The target is a DUF3870 domain-containing protein from Brevibacillus, and the binder is a nanobody. Residues are numbered in sequence along each chain.

Target sequence: MSRSNSLVMTAGFAEFPKDTSLHEVYRMIGCVMIVDKETETIHDISFTFVMELSNQFLANLLRGVSLRNGLDEVRKRLKESIKVPGVGAIQYAIQQAYDRYCELK

Starting nanobody: QVQLQESGGGLVQAGGSLRLSCAASGTTYPILAMGWYRQAPGKEREFVATILSNGNPLYADSVKGRFTISRDNAKNTVYLQMNSLKPEDTAVYYCAVITVGRRPEWYWGQGTQVTVSS

This is the structural model for those sequences.
Amino acid sequence: MSRSNSLVMTAGFAEFPKDTSLHEVYRMIGCVMIVDKETETIHDISFTFVMELSNQFLANLLRGVSLRNGLDEVRKRLKESIKVPGVGAIQYAIQQAYDRYCELK
Amino acid sequence: QVQLQESGGGLVQAGGSLRLSCAASGTTYPILAMGWYRQAPGKEREFVATILSNGNPLYADSVKGRFTISRDNAKNTVYLQMNSLKPEDTAVYYCAVITVGRRPEWYWGQGTQVTVSS
């Protein structure tokens, strides 16, 4: 019994607000999101933060999240767990990747 | 114009290994990610592996533990070490590169054939 591969790779990025410490350190953040188009879930996701703990935290927070209601659950989890300036750039990078997924399917 | 030069494909017996390379040139924007897709005859192109500019890899479940992706940022080159190859790994493997510009831009190689015989 075989399954078709349902994984789609998408990407996005965003610039941090210019008057923030995150802009001084990173300038921008990149995101690669792998979507399982059959279940409409985030199969895996990674970011271009230098600190690997930050990338792993975000991946663990978002892996398995349903995209059936767009990014509602993603935004909820980010808002509840990320309490620093610059979360908007993370959300925007994910939104850009999601928009590409919608175009590619 | 971004150009992708793939190499390393070929014929190998099941259980064997191959190493694919893809060098990117002509880039005017930083590379966000480099990776590999594959397409077997009669099937849709499927994600295999990608590595972000910071070295973080992502893998399809079907290749985890058998394939290792790596990159040399100085050479803009991505490598795919494929071990414990199975006949179902037979496909054309396409290099994919994503650049950071005003928006993500995708570039694809011409593909290299990998054939795994039993």
């Amino acid at each position: 019994m075989s399954r078709s591969n349902s994984l789609v790779m998408t990407a996005g990025f965003a610039e941090f607000p210019k008057d923030t410490s995150l802009h001084e350190v990173y300038r921008m953040i990149g995101c690669v999101m792998i979507v399982d188009k059959e279940t409409e879930t985030i199969h895996d996701i990674s970011f271009t933060f230098v600190m690997e703990l930050s990338n792993q935290f975000l991946a663990n927070l978002l892996r398995g999240v349903s995209l059936r209601n767009g990014l509602d659950e993603v935004r909820k989890r980010l808002k509840e767990s990320i309490k620093v300036p610059g979360v908007g750039a993370i959300q925007y990078a994910i939104q850009q990747a999601y928009d590409r997924y919608c175009e590619l399917k | 114009q971004v150009q992708l030069q793939e190499s390393g494909g070929g014929l190998v017996q099941a259980g064997g290994s191959l190493r694919l390379s893809c060098a990117a040139s002509g880039t005017t924007y930083p590379i966000l990610a480099m990776g590999w897709y594959r397409q077997a005859p009669g099937k849709e192109r499927e994600f295999v592996a990608t590595i972000l500019s910071n070295g973080n890899p992502l893998y399809a479940d079907s290749v985890k533990g058998r394939f290792t992706i790596s990159r040399d940022n100085a050479k803009n080159t991505v490598y795919l070490q494929m071990n414990s190859l199975k006949p179902e790994d037979t496909a054309v493997y396409y290099c994919a590169v994503i650049t950071v510009g005003r928006r993500p831009e995708w570039y694809w190689g011409q593909g290299t054939q990998v054939t795994v015989s039993s």

The structures are models, and every verdict on binding is computed from a modelled interface, not measured.

### Trial 1: V100L and P104L

The starting nanobody is the working design. Two edits in its CDR3 loop, V100L and P104L, are made together. Does the mutant gain or lose?

Prediction: The predicted effect is positive, and both edits are carried forward. Val100 lies against target Phe13, and Leu100 keeps that contact with a larger side chain. Pro104 touches target Ala11, Gly12, Phe13 and Gln96; Leu104 keeps all but Gln96. Binder Ile98 also lets go of Ala11. A likely reason for the gain is extra greasy surface against Phe13, though the two edits can't be credited separately.

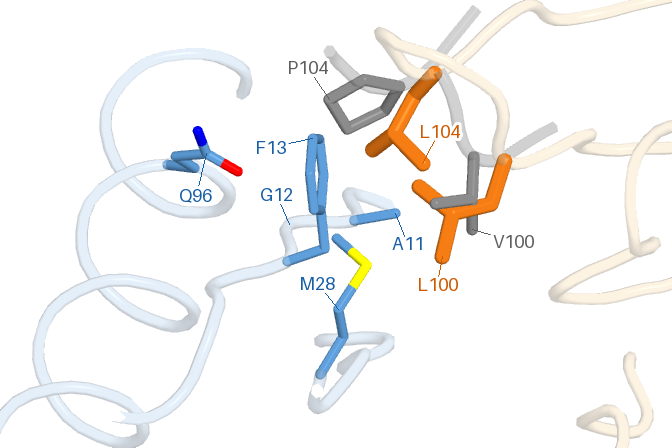
V100L and P104L near target Ala11, Gly12, Phe13, Met28 and Gln96, with old side chains gray, new ones orange and target residues blue. The close-ups each come from a single predicted structure, whose polar contacts are dashed; the text follows the consensus of the predictions, so the two can differ.

### Trial 2: L52E and L104F

The next mutant joins L52E in CDR2 to L104F in CDR3. How does it compare with the working design?

Prediction: Predicted affinity falls sharply, and the working design stays as it was. Leu52 sits against target Val32, Ser46 and Phe47, while Leu104 covers Ala11, Gly12 and Phe13. With both edits in place, the model finds no reliable placement, so there are no new contacts to read. Glu52 would put a negative charge beside greasy Val32 and Phe47, a plausible cause, but L104F may share the blame.

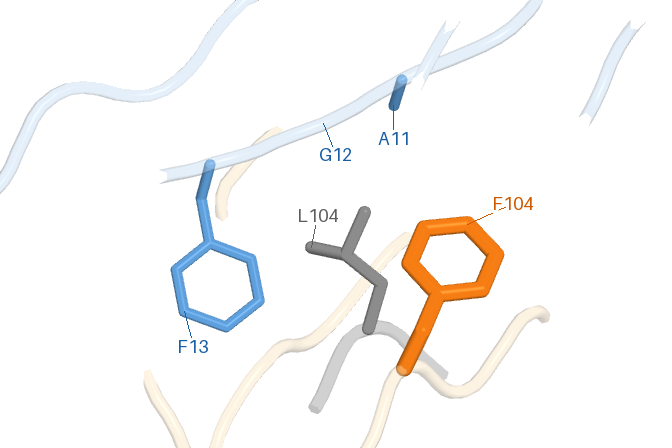
L104F laid onto the earlier design's pose, near target Ala11, Gly12 and Phe13.

### Trial 3: T50W and N54S

Both edits now fall in CDR2: T50W swaps a small side chain for a very large one, and N54S shortens a polar one. What happens?

Prediction: The predicted effect is strongly negative, so neither edit is kept. In the working design, Thr50 touches target Met9. Asn54 hydrogen-bonds to the backbone of Phe47 and Phe49 and rests on Thr48. The mutant has no dependable pose. Serine is shorter than asparagine and may not reach the same partners, but tryptophan's bulk at position 50 could equally be the problem.

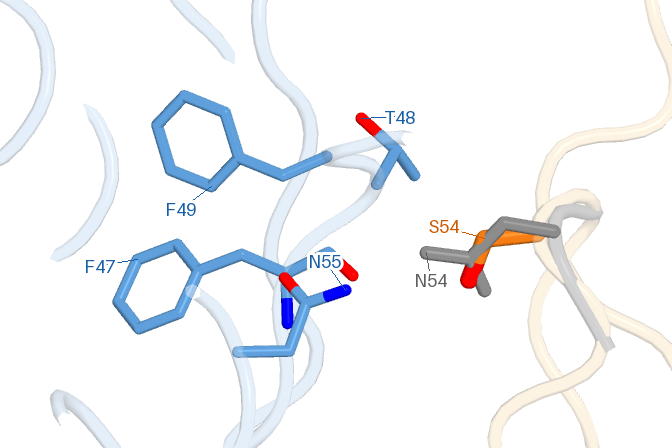
N54S laid onto the earlier design's pose, near target Phe47, Thr48, Phe49 and Asn55.

### Trial 4: P30R and L32F

Attention moves to CDR1, where P30R brings in a positive charge and L32F an aromatic ring. Is the pair an improvement?

Prediction: Yes, predicted affinity rises, and both edits join the working design. Pro30 has no steady contact with the target, whereas Arg30 lies against Phe49. Leu32 touches only Gly30; Phe32 reaches Ala11, Gly30, Cys31, Thr48 and Phe49. There are costs: Asn54 loses its hydrogen bond to the backbone of Phe49, and Asn56 loses one to Ser46. The broad surface of the new ring probably helps outweigh them, though Arg30 may contribute too.

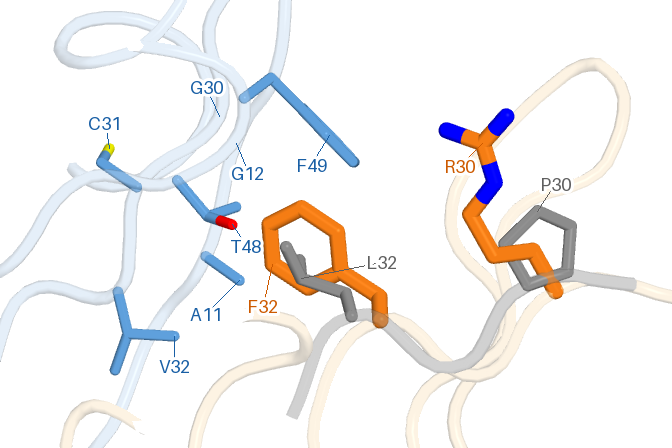
P30R and L32F near target Ala11, Gly12, Gly30, Cys31, Val32, Thr48 and Phe49.

### Trial 5: F32V and R103M

This mutant pairs F32V in CDR1 with R103M in CDR3. Can a smaller greasy side chain do the work of the ring?

Prediction: Not in this pairing: predicted affinity falls sharply, and the working design is unchanged. Phe32 spans Ala11, Gly30, Cys31, Thr48 and Phe49 of the target, while Arg103 only grazes Phe13. The mutant gives no trustworthy pose. Valine is much smaller than phenylalanine and would leave much of that surface uncovered, which makes F32V the likelier culprit, though the pairing leaves this unproven.

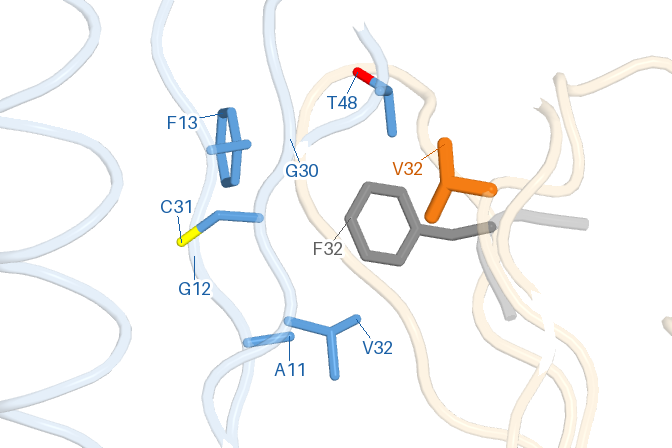
F32V near target Ala11, Gly12, Phe13, Gly30, Cys31, Val32 and Thr48.

### Trial 6: R30V and T50L

R30V removes a charge from CDR1, and T50L adds greasy bulk in CDR2. Where does that leave the mutant?

Prediction: The predicted effect is strongly negative, and both edits are dropped. Arg30 lies against target Phe49 and Thr50 against Met9, but the mutant settles into no credible arrangement. Valine is shorter than arginine and may fall short of Phe49. Nothing here separates that loss from the effect of leucine at position 50.

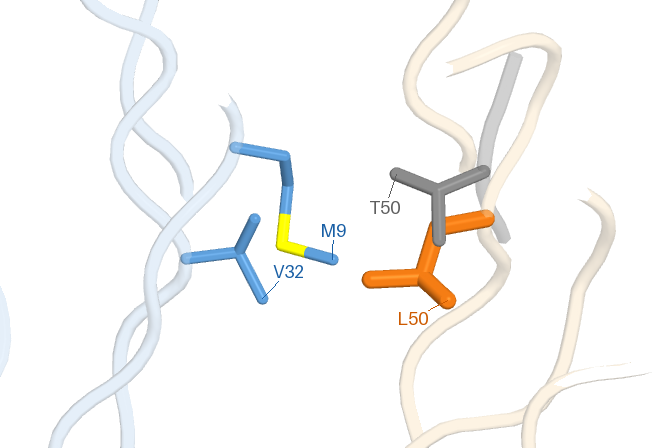
T50L near target Met9 and Val32.

### Trial 7: S53D

A single edit, S53D, places a negative charge in CDR2. Does it help?

Prediction: Predicted affinity rises, and S53D is carried forward. Ser53 hydrogen-bonds to target Thr48; Asp53 keeps that bond and also rests against the same residue. Nearby, Asn54 gains a hydrogen bond to Thr48, and Phe32 now touches Val32. Because this edit is alone, the gain belongs to it. The likely reason is that aspartate is a little larger than serine and still polar enough to bond with Thr48.

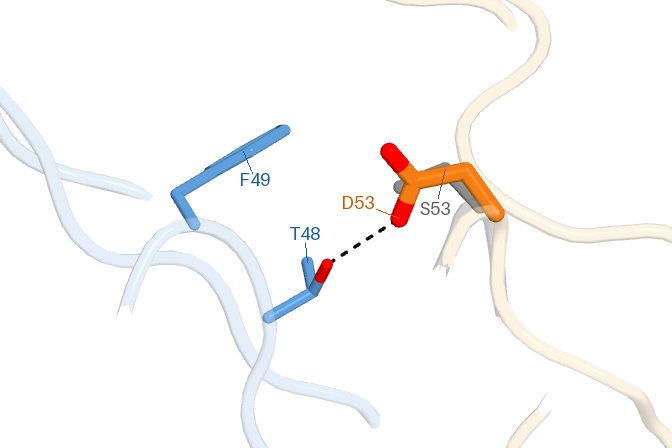
S53D near target Thr48 and Phe49.

### Trial 8: F32N and L100V

Here F32N makes a CDR1 position polar, while L100V trims a CDR3 side chain. What is the combined result?

Prediction: Predicted affinity drops steeply, and the working design stands. Phe32 covers target Gly30, Cys31, Val32, Thr48 and Phe49; Leu100 touches Phe13 and Phe49. No firm pose emerges for the mutant. Both edits reduce greasy surface, which may explain the fall, but their shares can't be told apart.

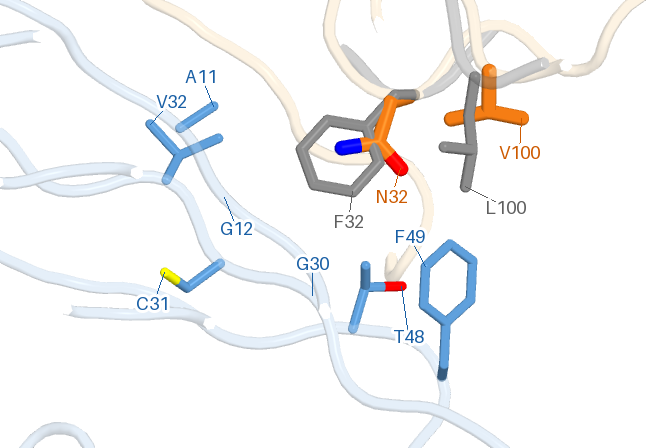
F32N and L100V laid onto the earlier design's pose, near target Ala11, Gly12, Gly30, Cys31, Val32, Thr48 and Phe49.

### Trial 9: N56F and L100K

N56F turns a polar CDR2 residue aromatic, and L100K turns a greasy CDR3 residue positive. Does the exchange pay?

Prediction: No, the predicted effect is strongly negative, and neither edit is kept. Asn56 hydrogen-bonds to target Glu52, and Leu100 sits against Phe13 and Phe49. The mutant can't be placed with confidence. Phenylalanine's side chain cannot form the hydrogen bond that asparagine makes, a probable loss, though the charge at position 100 may matter as much.

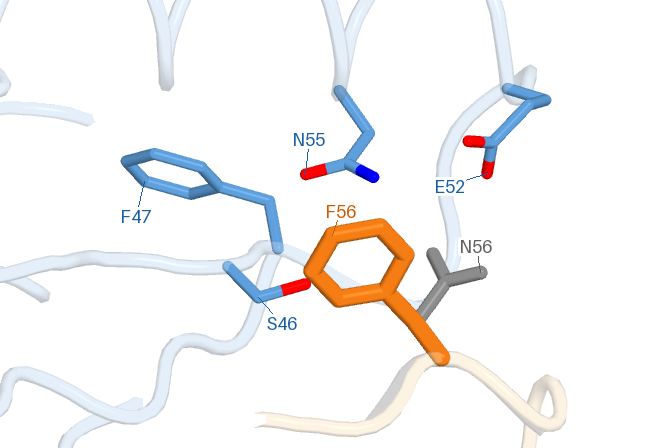
N56F laid onto the earlier design's pose, near target Ser46, Phe47, Glu52 and Asn55.

### Trial 10: F32A and L58I

F32A cuts a CDR1 side chain down to a stub, while L58I only changes the shape of a CDR2 one. How does the mutant fare?

Prediction: Predicted affinity falls a long way, and the working design remains. Leu58 contacts target Val32, Ile34, Asp44 and Ser46, and Phe32 makes the wide contact already described. The mutant's modelled pose is too uncertain to interpret. Alanine gives up nearly all of the ring's surface, so F32A is the natural suspect, but L58I is never tested alone.

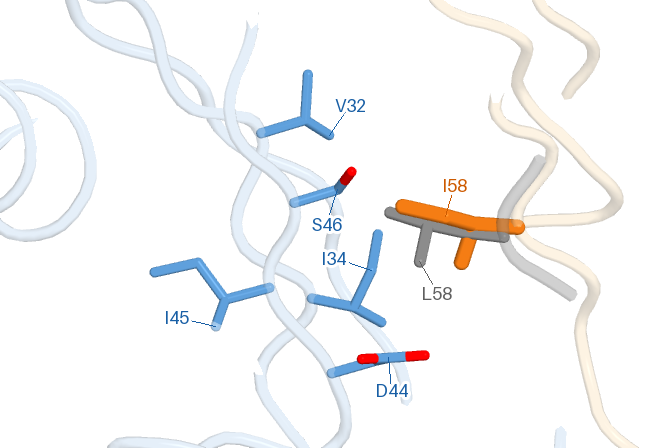
L58I near target Val32, Ile34, Asp44, Ile45 and Ser46.

### Trial 11: T50V and D53N

Two modest CDR2 edits come together: T50V swaps a hydroxyl for a methyl, and D53N removes a charge. Is the change small enough to pass?

Prediction: Predicted affinity falls, though less drastically than in many other mutants, and the working design is kept. Val50 still touches target Met9, but Asn53 only skims Thr48, without Asp53's hydrogen bond. Arg30 and Phe32 both lose Phe49. New hydrogen bonds from Asn54 and Asn56, to Ser46 and to the backbone of Phe47 and Phe49, don't make up for this. The weakened hold on Thr48 is one likely reason; T50V's share is unknown.

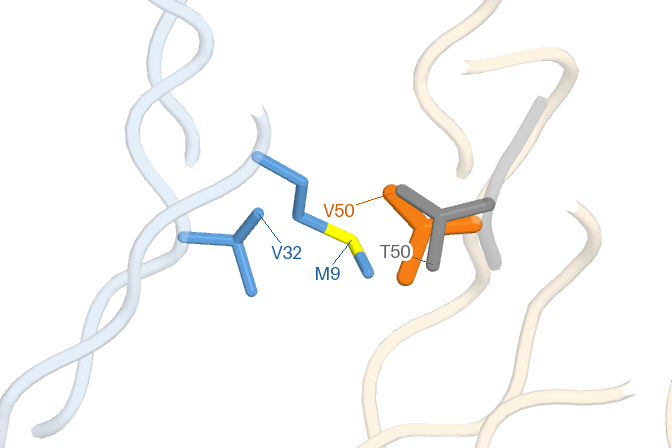
T50V near target Met9 and Val32.

### Trial 12: N56T and W106Q

N56T shortens a polar CDR2 residue, and W106Q replaces a large CDR3 aromatic with a polar chain. What follows?

Prediction: The predicted effect is strongly negative, and both edits are discarded. Asn56 hydrogen-bonds to target Glu52, while Trp106 lies across Met9, Thr10 and Arg100. The mutant yields no pose worth reading. Losing tryptophan's broad aromatic surface is a reasonable explanation, with N56T as a possible accomplice.

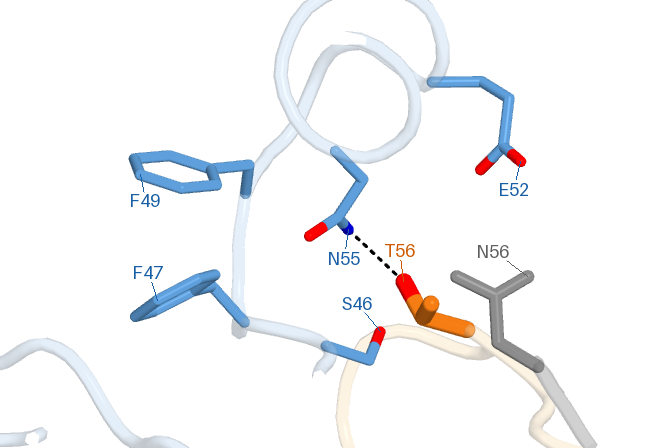
N56T near target Ser46, Phe47, Phe49, Glu52 and Asn55.

### Trial 13: R30S and L52I

R30S shortens a CDR1 side chain, and L52I reshapes a CDR2 one. Does the working design tolerate them?

Prediction: It does not: predicted affinity falls sharply, and neither edit is adopted. Ile52 keeps all of Leu52's contacts, with target Val32, Ser46, Phe47 and Thr48, and adds Cys31. Ser30, however, has no steady contact where Arg30 met Phe49, and Phe32 loses Val32, Thr48 and Phe49. The contacts point towards the short serine as the cause, but do not prove it.

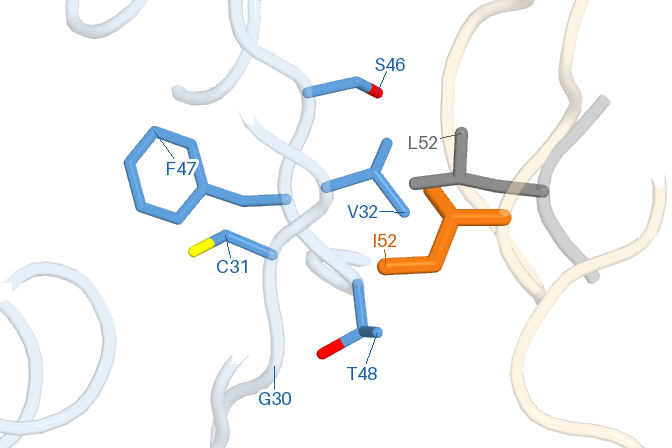
L52I near target Gly30, Cys31, Val32, Ser46, Phe47 and Thr48.

### Trial 14: R102G

On its own, R102G strips a whole charged side chain from CDR3. How much does that matter?

Prediction: Hardly at all. Predicted affinity is about unchanged, so the working design stays as it was. Arg102 merely brushes target Phe13, and Gly102 does the same. With so little contact to lose, the flat result makes sense.

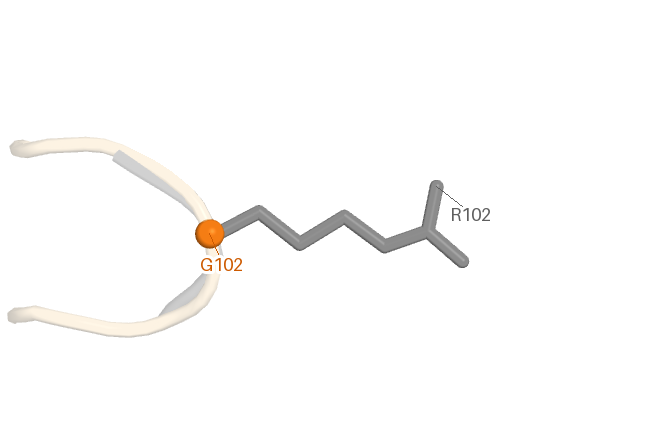
R102G, with no target residue close enough to be drawn.

### Trial 15: W106R

W106R, also alone, puts a positive charge in place of a CDR3 aromatic. Can arginine stand in?

Prediction: Predicted affinity falls sharply, and the working design is retained. Trp106 lies against target Met9, Thr10 and Arg100; Arg106 has only a hydrogen bond to the backbone of Met9. The framework residue Tyr37 also loses both its contact and its hydrogen bond with Met9. The fall belongs to this one edit, and the loss of the wide aromatic surface probably drives it.

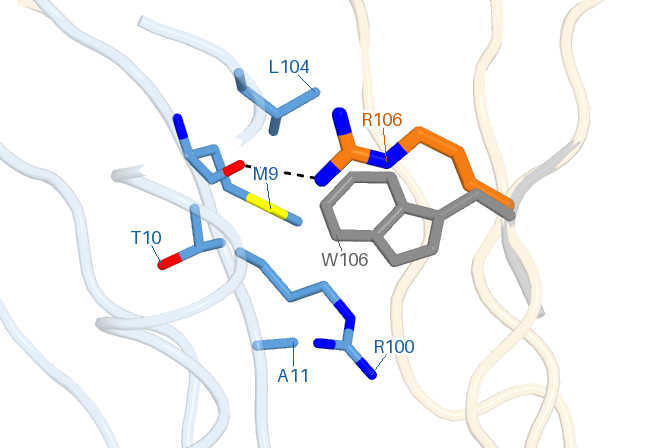
W106R near target Met9, Thr10, Ala11 and Arg100, with binder Leu104 also drawn.

### Trial 16: T50N and R102K

T50N makes a CDR2 position more polar, and R102K exchanges one positive CDR3 residue for another. What does the pair do?

Prediction: The predicted effect is strongly negative, and the working design is not changed. Asn50 still touches target Met9, and Lys102 still just brushes Phe13. Elsewhere, Phe32 loses Val32 and Tyr37 loses its hydrogen bond to the backbone of Met9. Since position 102 tolerates even glycine, T50N is the likelier cause, but these modest contact changes don't fully explain so large a fall.

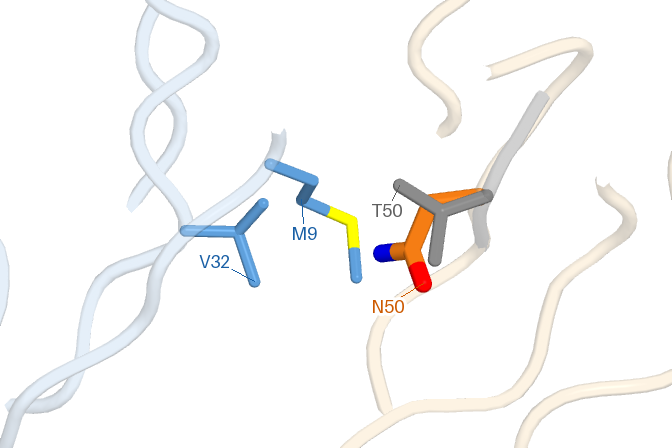
T50N near target Met9 and Val32.

### The final design

The best design carries P30R, L32F, S53D, V100L and P104L, and its predicted affinity is far above that of the starting nanobody.

Final nanobody: QVQLQESGGGLVQAGGSLRLSCAASGTTYRIFAMGWYRQAPGKEREFVATILDNGNPLYADSVKGRFTISRDNAKNTVYLQMNSLKPEDTAVYYCAVITLGRRLEWYWGQGTQVTVSS

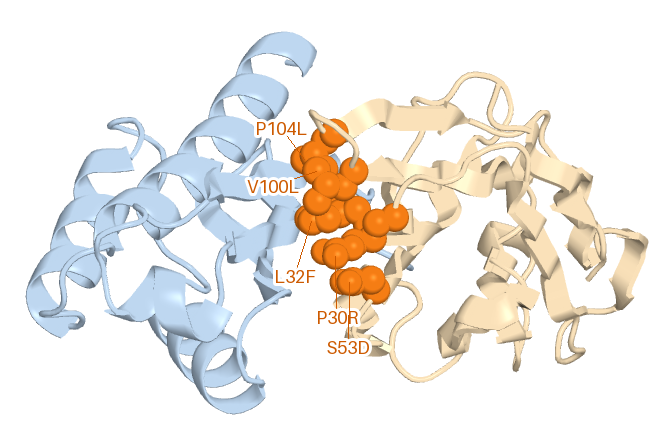
The whole final complex, with the target pale blue, the binder pale orange and the side chains that differ from the start as orange spheres.

### What this target wants from a binder

The predictions favor a broad aromatic side chain at position 32, over target Gly30, Cys31, Val32, Thr48 and Phe49. Valine, asparagine and alanine all fare badly there, though always beside a second edit. Tryptophan at 106 has firmer support, because W106R fails alone. Leucine suits positions 100 and 104, facing the greasy patch around Phe13; the two arrive together, so their shares are unknown.

Polar side chains suit the stretch near Thr48. Aspartate at 53 helps on its own, and Asn54 and Asn56 supply hydrogen bonds that are best left in place. Arginine at 30 seems useful beside Phe49, since mutants with valine or serine there do poorly, again in pairs. Leu52 and Leu58 cover Val32 and its neighbors, and a charge at 52 looks risky.

Thr50 is best left alone: all four replacements tried sit in losing mutants, for reasons the contacts don't settle. Position 102 has room to vary, at least to glycine. Above all, the predictions advise against trading broad greasy or aromatic contact for small, polar or charged side chains at 32, 100 and 106.